# Reshaping a nanobody against a PepSY domain-containing protein

The starting design is a nanobody that lays its CDR3 loop along a strand of its target, a PepSY domain-containing protein from *Uabimicrobium amorphum*.

Target sequence: MGIFKVTFKLESEYENELLNQSALIERDVDADDLDMVYQILDEGDYTEHIDDSVVIDIDSEEKPIVVNIEYVKIVDSSGTVVYEE

Starting nanobody: QVQLVESGGGSVQAGGSLRLSCAASGTTDSILKMGWFRQAPGKEREGVAALNTGDGKTYYADSVKGRFTVSLDNAKNTVYLQMNSLKPEDTALYYCAAVTLTDVDDVTVTLRVYWGQGTQVTVSA

Computed backbone of the complex, before any changes:
């Protein structure tokens, strides 16, 4: 049992490509083990959030045409990287 | 929650130079990218130059490469556009834009684009 630090990559593409961006965001996930972390992350709504940990809100007159989010790194409670792309 | 204030526009003869500034205030640590866009009368708004605040990578439209330089003063959260060898076709209203990502309550991530009100650049033959 412990707190896993999950890093997500969020990418957005706009009609004007100079606005395109990629950013990293981090969340703590409380789970018994890594298999539970994967279960929590894979149950998330692909289009709006990854479970209750990440919700994407687009509050702008200039809206992206593509938004992607995926987890790219997981660190366990001891500080060990247990997943990395 | 980000405000952008542009300055430095004006009139200049062809071959001249101008330097635009865009100062960002508010939640400026949320800014991922800052850029310059322009719109001439009767034309669509087009991207001119942009800069990633994290790694400093820059991007330029082909029409301005070699003549325009975008730069950032991180301490002031101010992006600049140095415009050299100006041509009449560079005449436009120039806008600063900032792409932001805000992490609220450890649950919600907000993506937003902020725009300045624009500064006029006029290049006479």
């Amino acid at each position: 049992m412990g707190i896993f630090k999950v890093t997500f990559k969020l990418e957005s593409e706009y009609e004007n490509e100079l606005l395109n961006q990629s950013a990293l965001i981090e969340r703590d996930v409380d789970a018994d083990d890594l298999d539970m972390v994967y279960q929590i992350l894979d149950e998330g709504d692909y289009t709006e959030h990854i479970d209750d940990s990440v919700v994407i809100d687009i509050d702008s007159e200039e809206k992206p045409i593509v938004v992607n989010i995926e987890y790219v790194k997981i660190v366990d409670s001891s500080g060990t990287v247990v997943y990395e792309e | 929650q980000v405000q952008l204030v542009e300055s430095g526009g004006g009139s200049v003869q062809a071959g001249g130079s101008l330097r635009l500034s865009c100062a960002a205030s508010g939640t400026t640590d949320s800014i991922l990218k800052m850029g310059w866009f322009r719109q001439a009368p009767g034309k669509e708004r087009e991207g001119v130059a942009a800069l990633n605040t994290g790694d400093g990578k820059t991007y330029y439209a082909d029409s301005v490469k070699g003549r325009f330089t975008v730069s950032l003063d991180n301490a002031k959260n101010t992006v600049y556009l140095q415009m050299n060898s100006l041509k009449p076709e560079d005449t436009a209203l120039y806008y600063c834009a900032a792409v932001t990502l805000t992490d609220v309550d450890d649950v919600t991530v907000t993506l937003r684009v902020y725009w300045g009100q624009g500064t006029q650049v006029t290049v006479s033959a």

Numbering runs sequentially along each chain, without an antibody scheme. Binder residues Val107, Val109 and Leu111 pair backbone to backbone with the target's Val55 to Asp59 stretch, while CDR1 and framework residue Phe37 cover the region around target Leu18. All structures and binding effects here come from computer modelling, not measurement. Each mutant alters the baseline, the best nanobody so far.

## 1. Position 33

What happens when Lys33 to Glu reverses a CDR1 charge? The mutant scores below the baseline. Lysine hydrogen-bonds to the backbone of target Leu18 and Asn20, and glutamate's side chain cannot donate such bonds. That may be the cause, though the mutant cannot be placed reliably.

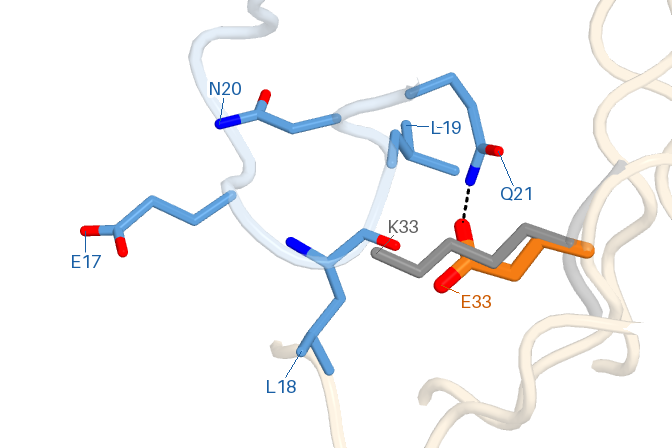
Lys33 to Glu near target Leu18 and Asn20, with the old side chain gray, the new one orange and target residues blue. Only one of the repeated predictions is pictured each time, with dashes for its possible hydrogen bonds; the text counts only contacts that most of the models share.

## 2. Position 101

How does Leu101 to Pro fare in CDR3? It is predicted to weaken binding greatly. Leucine rests against target Leu10 and Ile25. No dependable structure emerges for the mutant, but proline plausibly gives up that hydrophobic contact and constrains the loop.

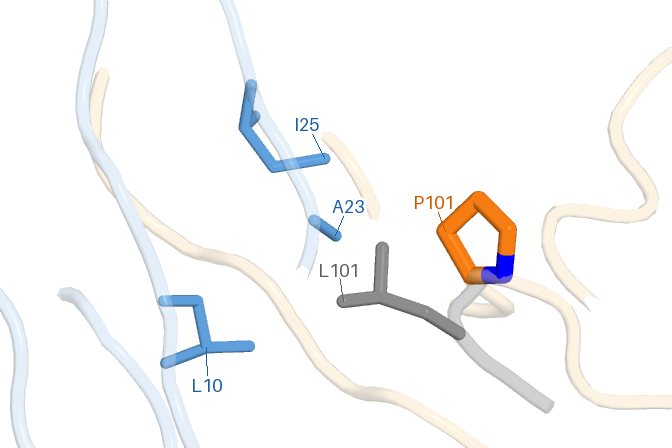
Leu101 to Pro beside target Leu10, Ala23 and Ile25.

## 3. Position 32

What does Leu32 to Lys do in CDR1? It is computed to be favorable and joins the baseline. Lysine still touches target Gln21 but leaves Ala23, while binder Ala50 gains contact with target Leu18. A positive charge may suit this acidic target, although no new salt bridge appears.

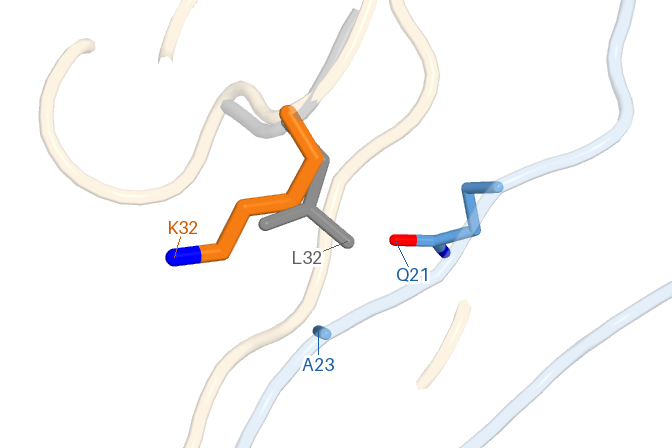
Leu32 to Lys beside target Gln21 and Ala23.

## 4. Positions 50 and 112

What about Ala50 to Val in CDR2 with Arg112 to Trp in CDR3? The pair is expected to hurt. Valine keeps the contact with target Leu18. Tryptophan lies against target Asp57, giving up arginine's salt bridge and hydrogen bond to Asp59. That loss is a plausible cost, but neither mutation is tested alone.

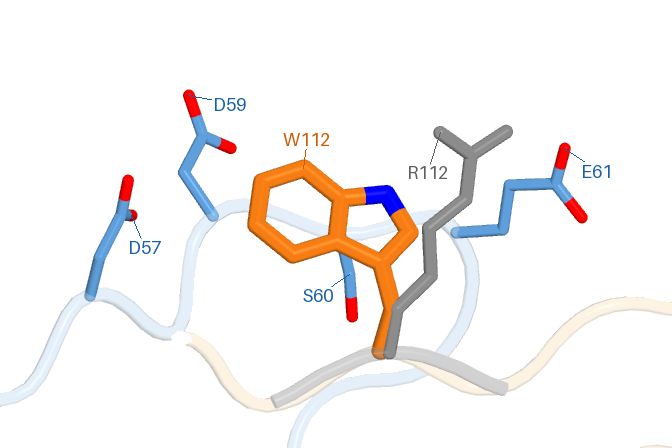
Arg112 to Trp near target Asp57, Asp59 and Ser60.

## 5. Positions 32 and 33

How does CDR1 respond to Lys32 to Leu plus Lys33 to Gln? This mutant scores far below the baseline. Leucine regains target Ala23 and glutamine keeps the hydrogen bonds to Leu18 and Asn20, while binder Leu111 trades target Leu10 and Val67 for Ile58. Undoing the earlier gain at position 32 probably explains part of the drop.

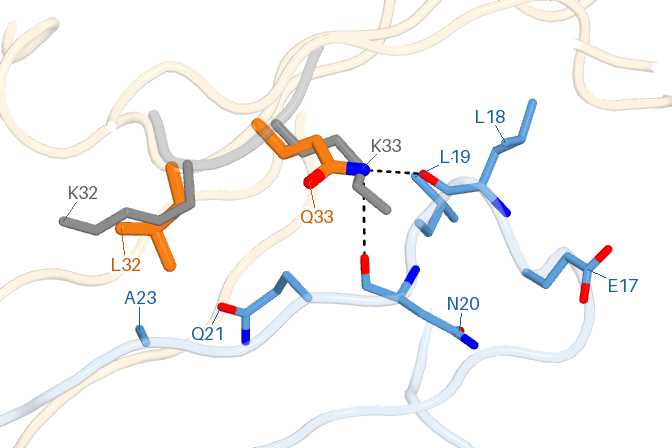
Lys32 to Leu and Lys33 to Gln near target Leu18, Asn20, Gln21 and Ala23.

## 6. Positions 101 and 108

What follows from Leu101 to Phe with Thr108 to Pro? Binding is predicted to be much weaker. Phenylalanine adds target Ala23, and proline meets Ser53 through Val55. However, binder Arg112 loses its salt bridge to target Asp59, and binder Asp106 its hydrogen bond to target Arg27. The extra packing may come at the price of a distorted CDR3.

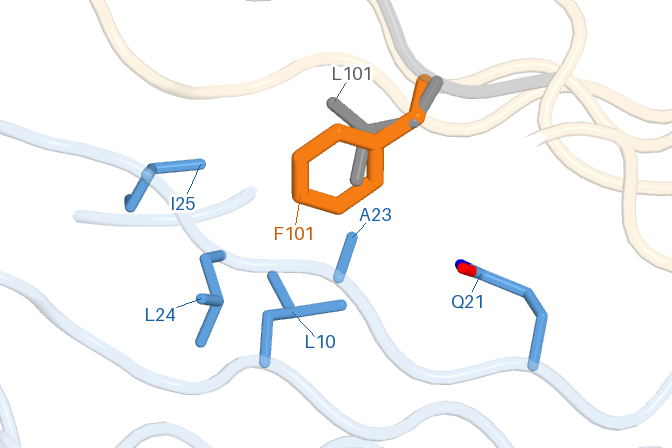
Leu101 to Phe among target Leu10, Ala23 and Ile25.

## 7. Positions 99 and 108

What if Val99 to Phe and Thr108 to Trp bring aromatic rings into CDR3? The combination is computed to be highly unfavorable. Valine sits against target Leu19 and Gln21, whereas threonine only grazes the target. Crowding is possible, but without a trustworthy placement neither ring can be blamed.

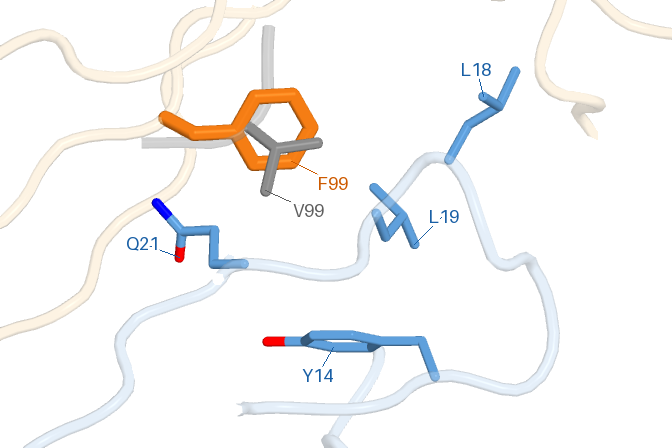
Val99 to Phe near target Tyr14, Leu19 and Gln21.

## 8. Positions 97 and 101

How do Ala97 to Arg and Leu101 to Lys affect CDR3? They are expected to hurt badly, and the modelled complex is uncertain. Alanine only brushes target Leu19, while leucine covers Leu10 and Ile25. Both new charges would lie near hydrophobic surface, where shedding water is probably costly.

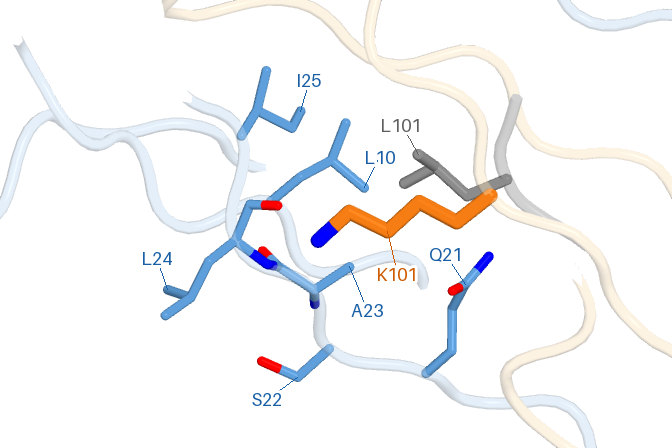
Leu101 to Lys, overlaid on the earlier design's pose, near target Leu10 and Ile25.

## 9. Positions 99 and 109

Where do Val99 to Thr and Val109 to Ile lead? The mutant is predicted to bind more tightly, and both mutations carry forward. Threonine, similar to valine in size but polar, adds a hydrogen bond to the backbone of target Leu19 and touches Tyr14. Isoleucine keeps target Ile25 and Val54 and also reaches Leu10.

Its backbone partners shift from target Val55 and Asp57 to Ser53 and Val55, suggesting that the strand slides by two residues. Binder Asp106 also gains a salt bridge to target Arg27. The credit cannot be divided between the mutations.

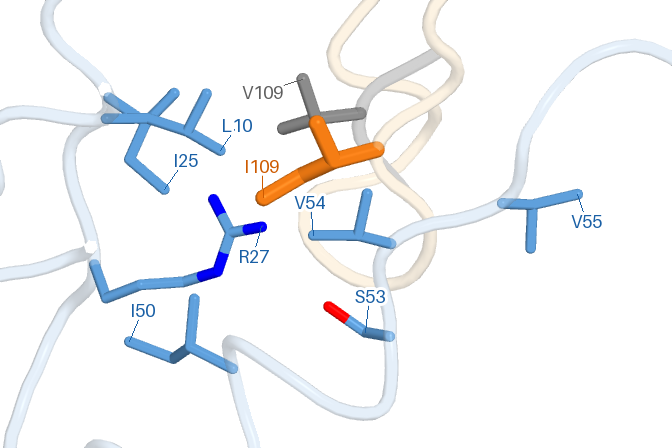
Val109 to Ile among target Leu10, Ile25 and Val54.

## 10. Position 103

Does lengthening a CDR3 acid, Asp103 to Glu, matter? The mutation is computed to be unfavorable. The salt bridge to target Arg27 survives, but binder Thr99 loses its hydrogen bond to target Leu19 and its contact with Tyr14. The extra length may nudge the loop.

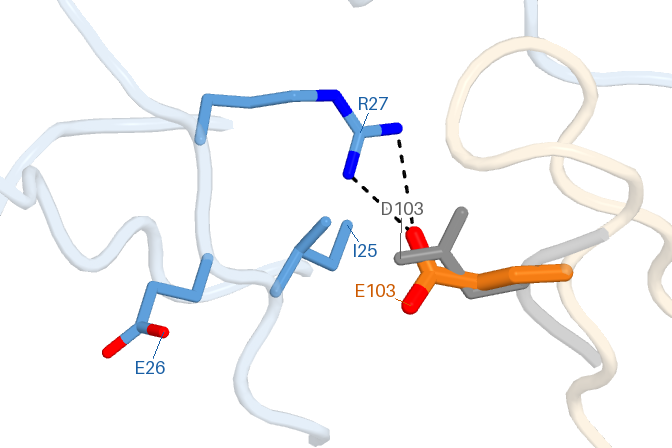
Asp103 to Glu near target Arg27.

## 11. Positions 33 and 110

What comes of Lys33 to Asn with Thr110 to Ile? Together they score above the baseline and become part of it. Asparagine hydrogen-bonds to the backbone of target Leu18 instead of Asn20 and adds contact with Gln21. Isoleucine rests on target Asp57, as threonine does. Either a snugger CDR1 or isoleucine's preference for strands could contribute.

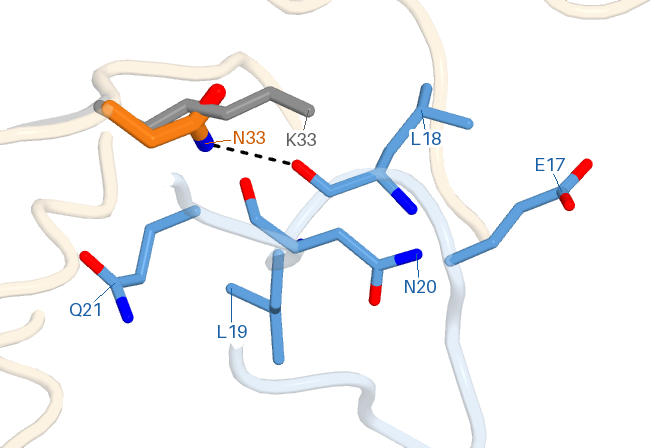
Lys33 to Asn beside target Leu18, Asn20 and Gln21.

## 12. Positions 97 and 103

How does Ala97 to Gly combine with Asp103 to Glu? Predicted binding is essentially unchanged, so the baseline stands. Glycine drops a faint contact with target Leu19. Glutamate keeps the salt bridge to target Arg27, while binder Asp106 loses its own. The contacts do not explain why glutamate is tolerated this time.

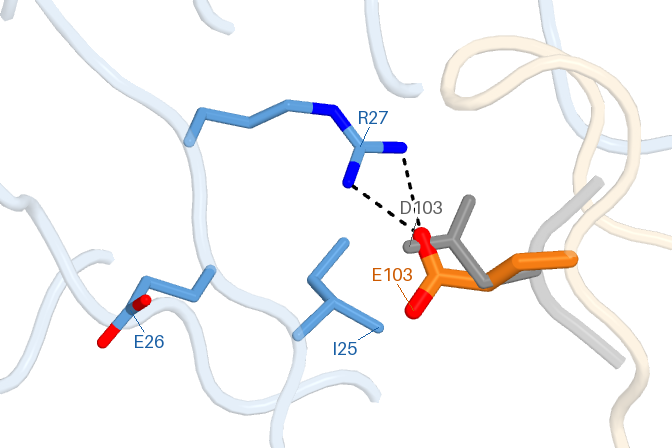
Asp103 to Glu beside target Ile25, Glu26 and Arg27.

## 13. Position 52

What does Asn52 to His do in CDR2? It scores about level with the baseline and is not kept. Asparagine skims target Gln21 and Ser22, whereas histidine hydrogen-bonds to the backbone of Asn20. The new bond may merely replace one with water.

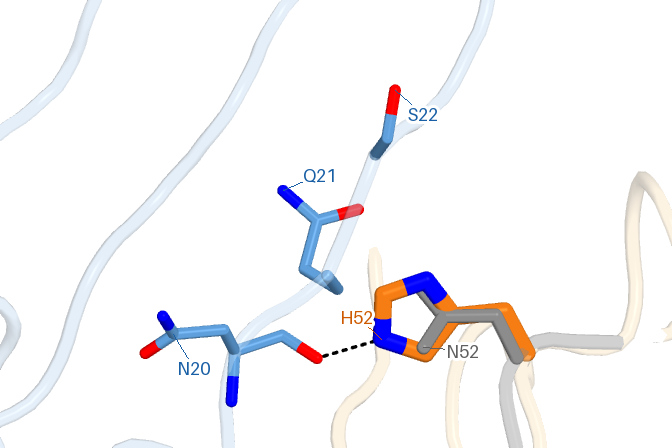
Asn52 to His near target Asn20, Gln21 and Ser22.

## 14. Position 110

How does CDR3 take Ile110 to Pro? The mutant is predicted to bind far more weakly. Packing against target Asp57 gives way to a glancing contact with Val55. Proline restricts the backbone, probably disturbing the strand pairing on either side.

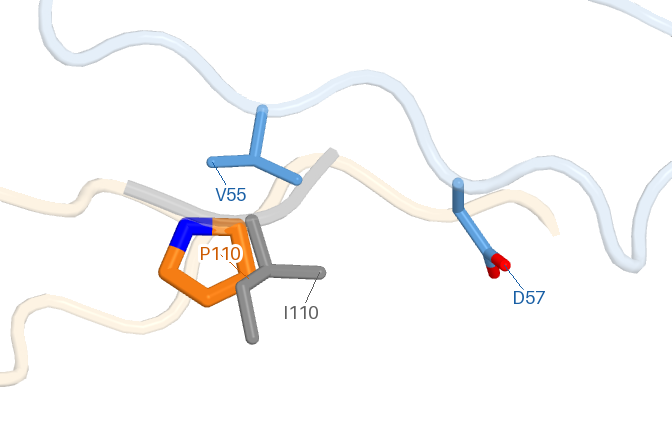
Ile110 to Pro beside target Val55 and Asp57.

## 15. Positions 32 and 111

What happens with two shorter side chains, Lys32 to Ser and Leu111 to Val? They are expected to hurt considerably. Serine hydrogen-bonds to target Gln21 but loses Ala23. Valine retains neither leucine's packing against target Val54 and Ile56 nor its backbone bonds to Val55 and Asp57. Looser strand pairing and the lost charge could each matter.

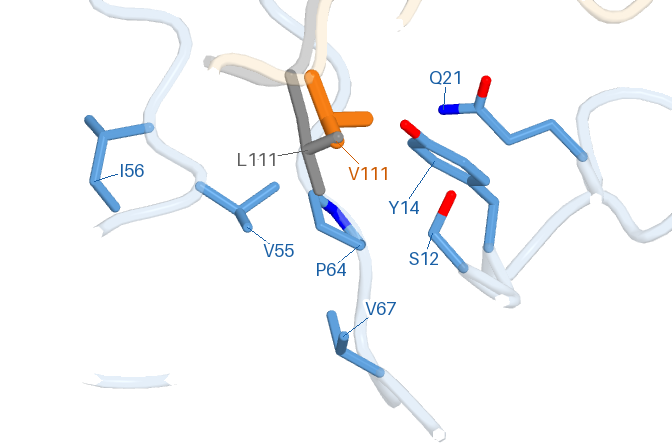
Leu111 to Val near target Tyr14, Val55 and Ile56.

## 16. Position 113

What is the effect of Val113 to Tyr in CDR3? It is computed to be strongly unfavorable. Valine fits against target Tyr14 and Glu62, with its backbone bonded to Ser60. Tyrosine may be too large here, though there is no reliable structure to confirm it.

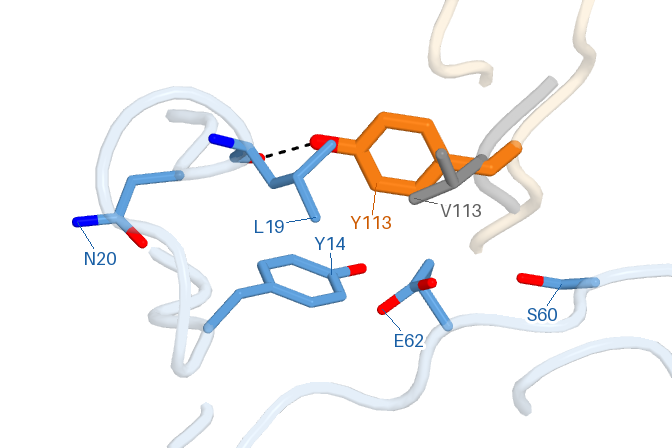
Val113 to Tyr near target Tyr14, Ser60 and Glu62.

## 17. Positions 33 and 109

How do Asn33 to Arg and Ile109 to Trp fare together? The mutant scores far below the baseline. Arginine hydrogen-bonds to the backbone of target Asn20 as well as Leu18. Tryptophan keeps the strand pairing but leaves target Leu10 and Val54 for neighbors including Arg27 and Tyr46. Binder Asp106 loses its salt bridge to target Arg27, suggesting that added bulk displaces useful contacts.

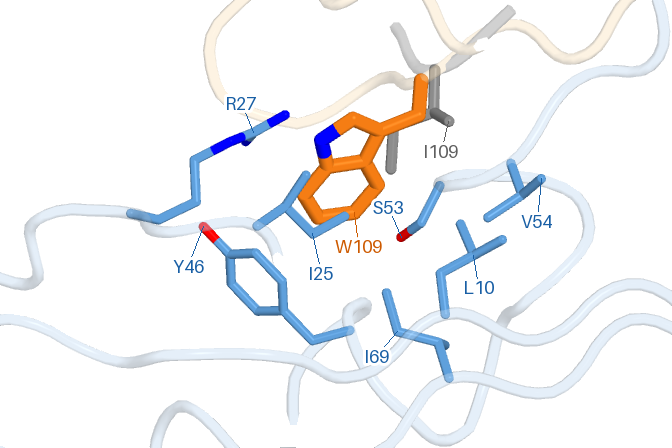
Ile109 to Trp among target Leu10, Ile25, Arg27 and Tyr46.

## The resulting design and what the target favors

The best design is mutant 11, carrying Leu32 to Lys, Lys33 to Asn, Val99 to Thr, Val109 to Ile and Thr110 to Ile. It scores far above the start, and its interface is modelled with confidence.

Final nanobody: QVQLVESGGGSVQAGGSLRLSCAASGTTDSIKNMGWFRQAPGKEREGVAALNTGDGKTYYADSVKGRFTVSLDNAKNTVYLQMNSLKPEDTALYYCAATTLTDVDDVTIILRVYWGQGTQVTVSA

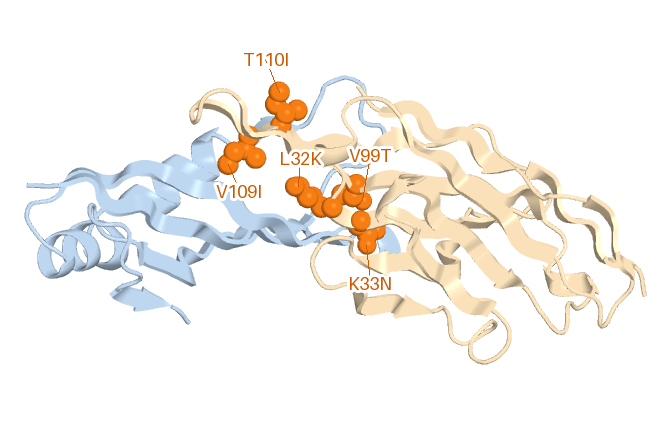
The final complex, with the target pale blue, the binder pale orange and side chains that differ from the start as orange spheres.

The predictions favor a CDR3 strand paired with target Ser53 to Asp57, with medium-sized aliphatic side chains at binder positions 101, 109 and 111 covering target Leu10, Ile25, Val54 and Ile56. A compact Val113 suits the spot beside target Tyr14. Complementary charges flank this core: binder Asp103 and Asp106 meet target Arg27, and binder Arg112 meets target Asp57 and Asp59.

Along target Leu18 to Ala23, the favored binder combines Lys32 and the aromatic Phe37 with small hydrogen-bonding residues, Asn33 and Thr99, each of which is tested only alongside another mutation.

The predictions argue against proline at binder positions 101 and 110, an acid at 33 and tyrosine at 113. Less directly, the paired mutants warn against large rings in CDR3, charges beside the hydrophobic patches and a shorter side chain at 111. Extra contacts alone are not enough to improve predicted binding.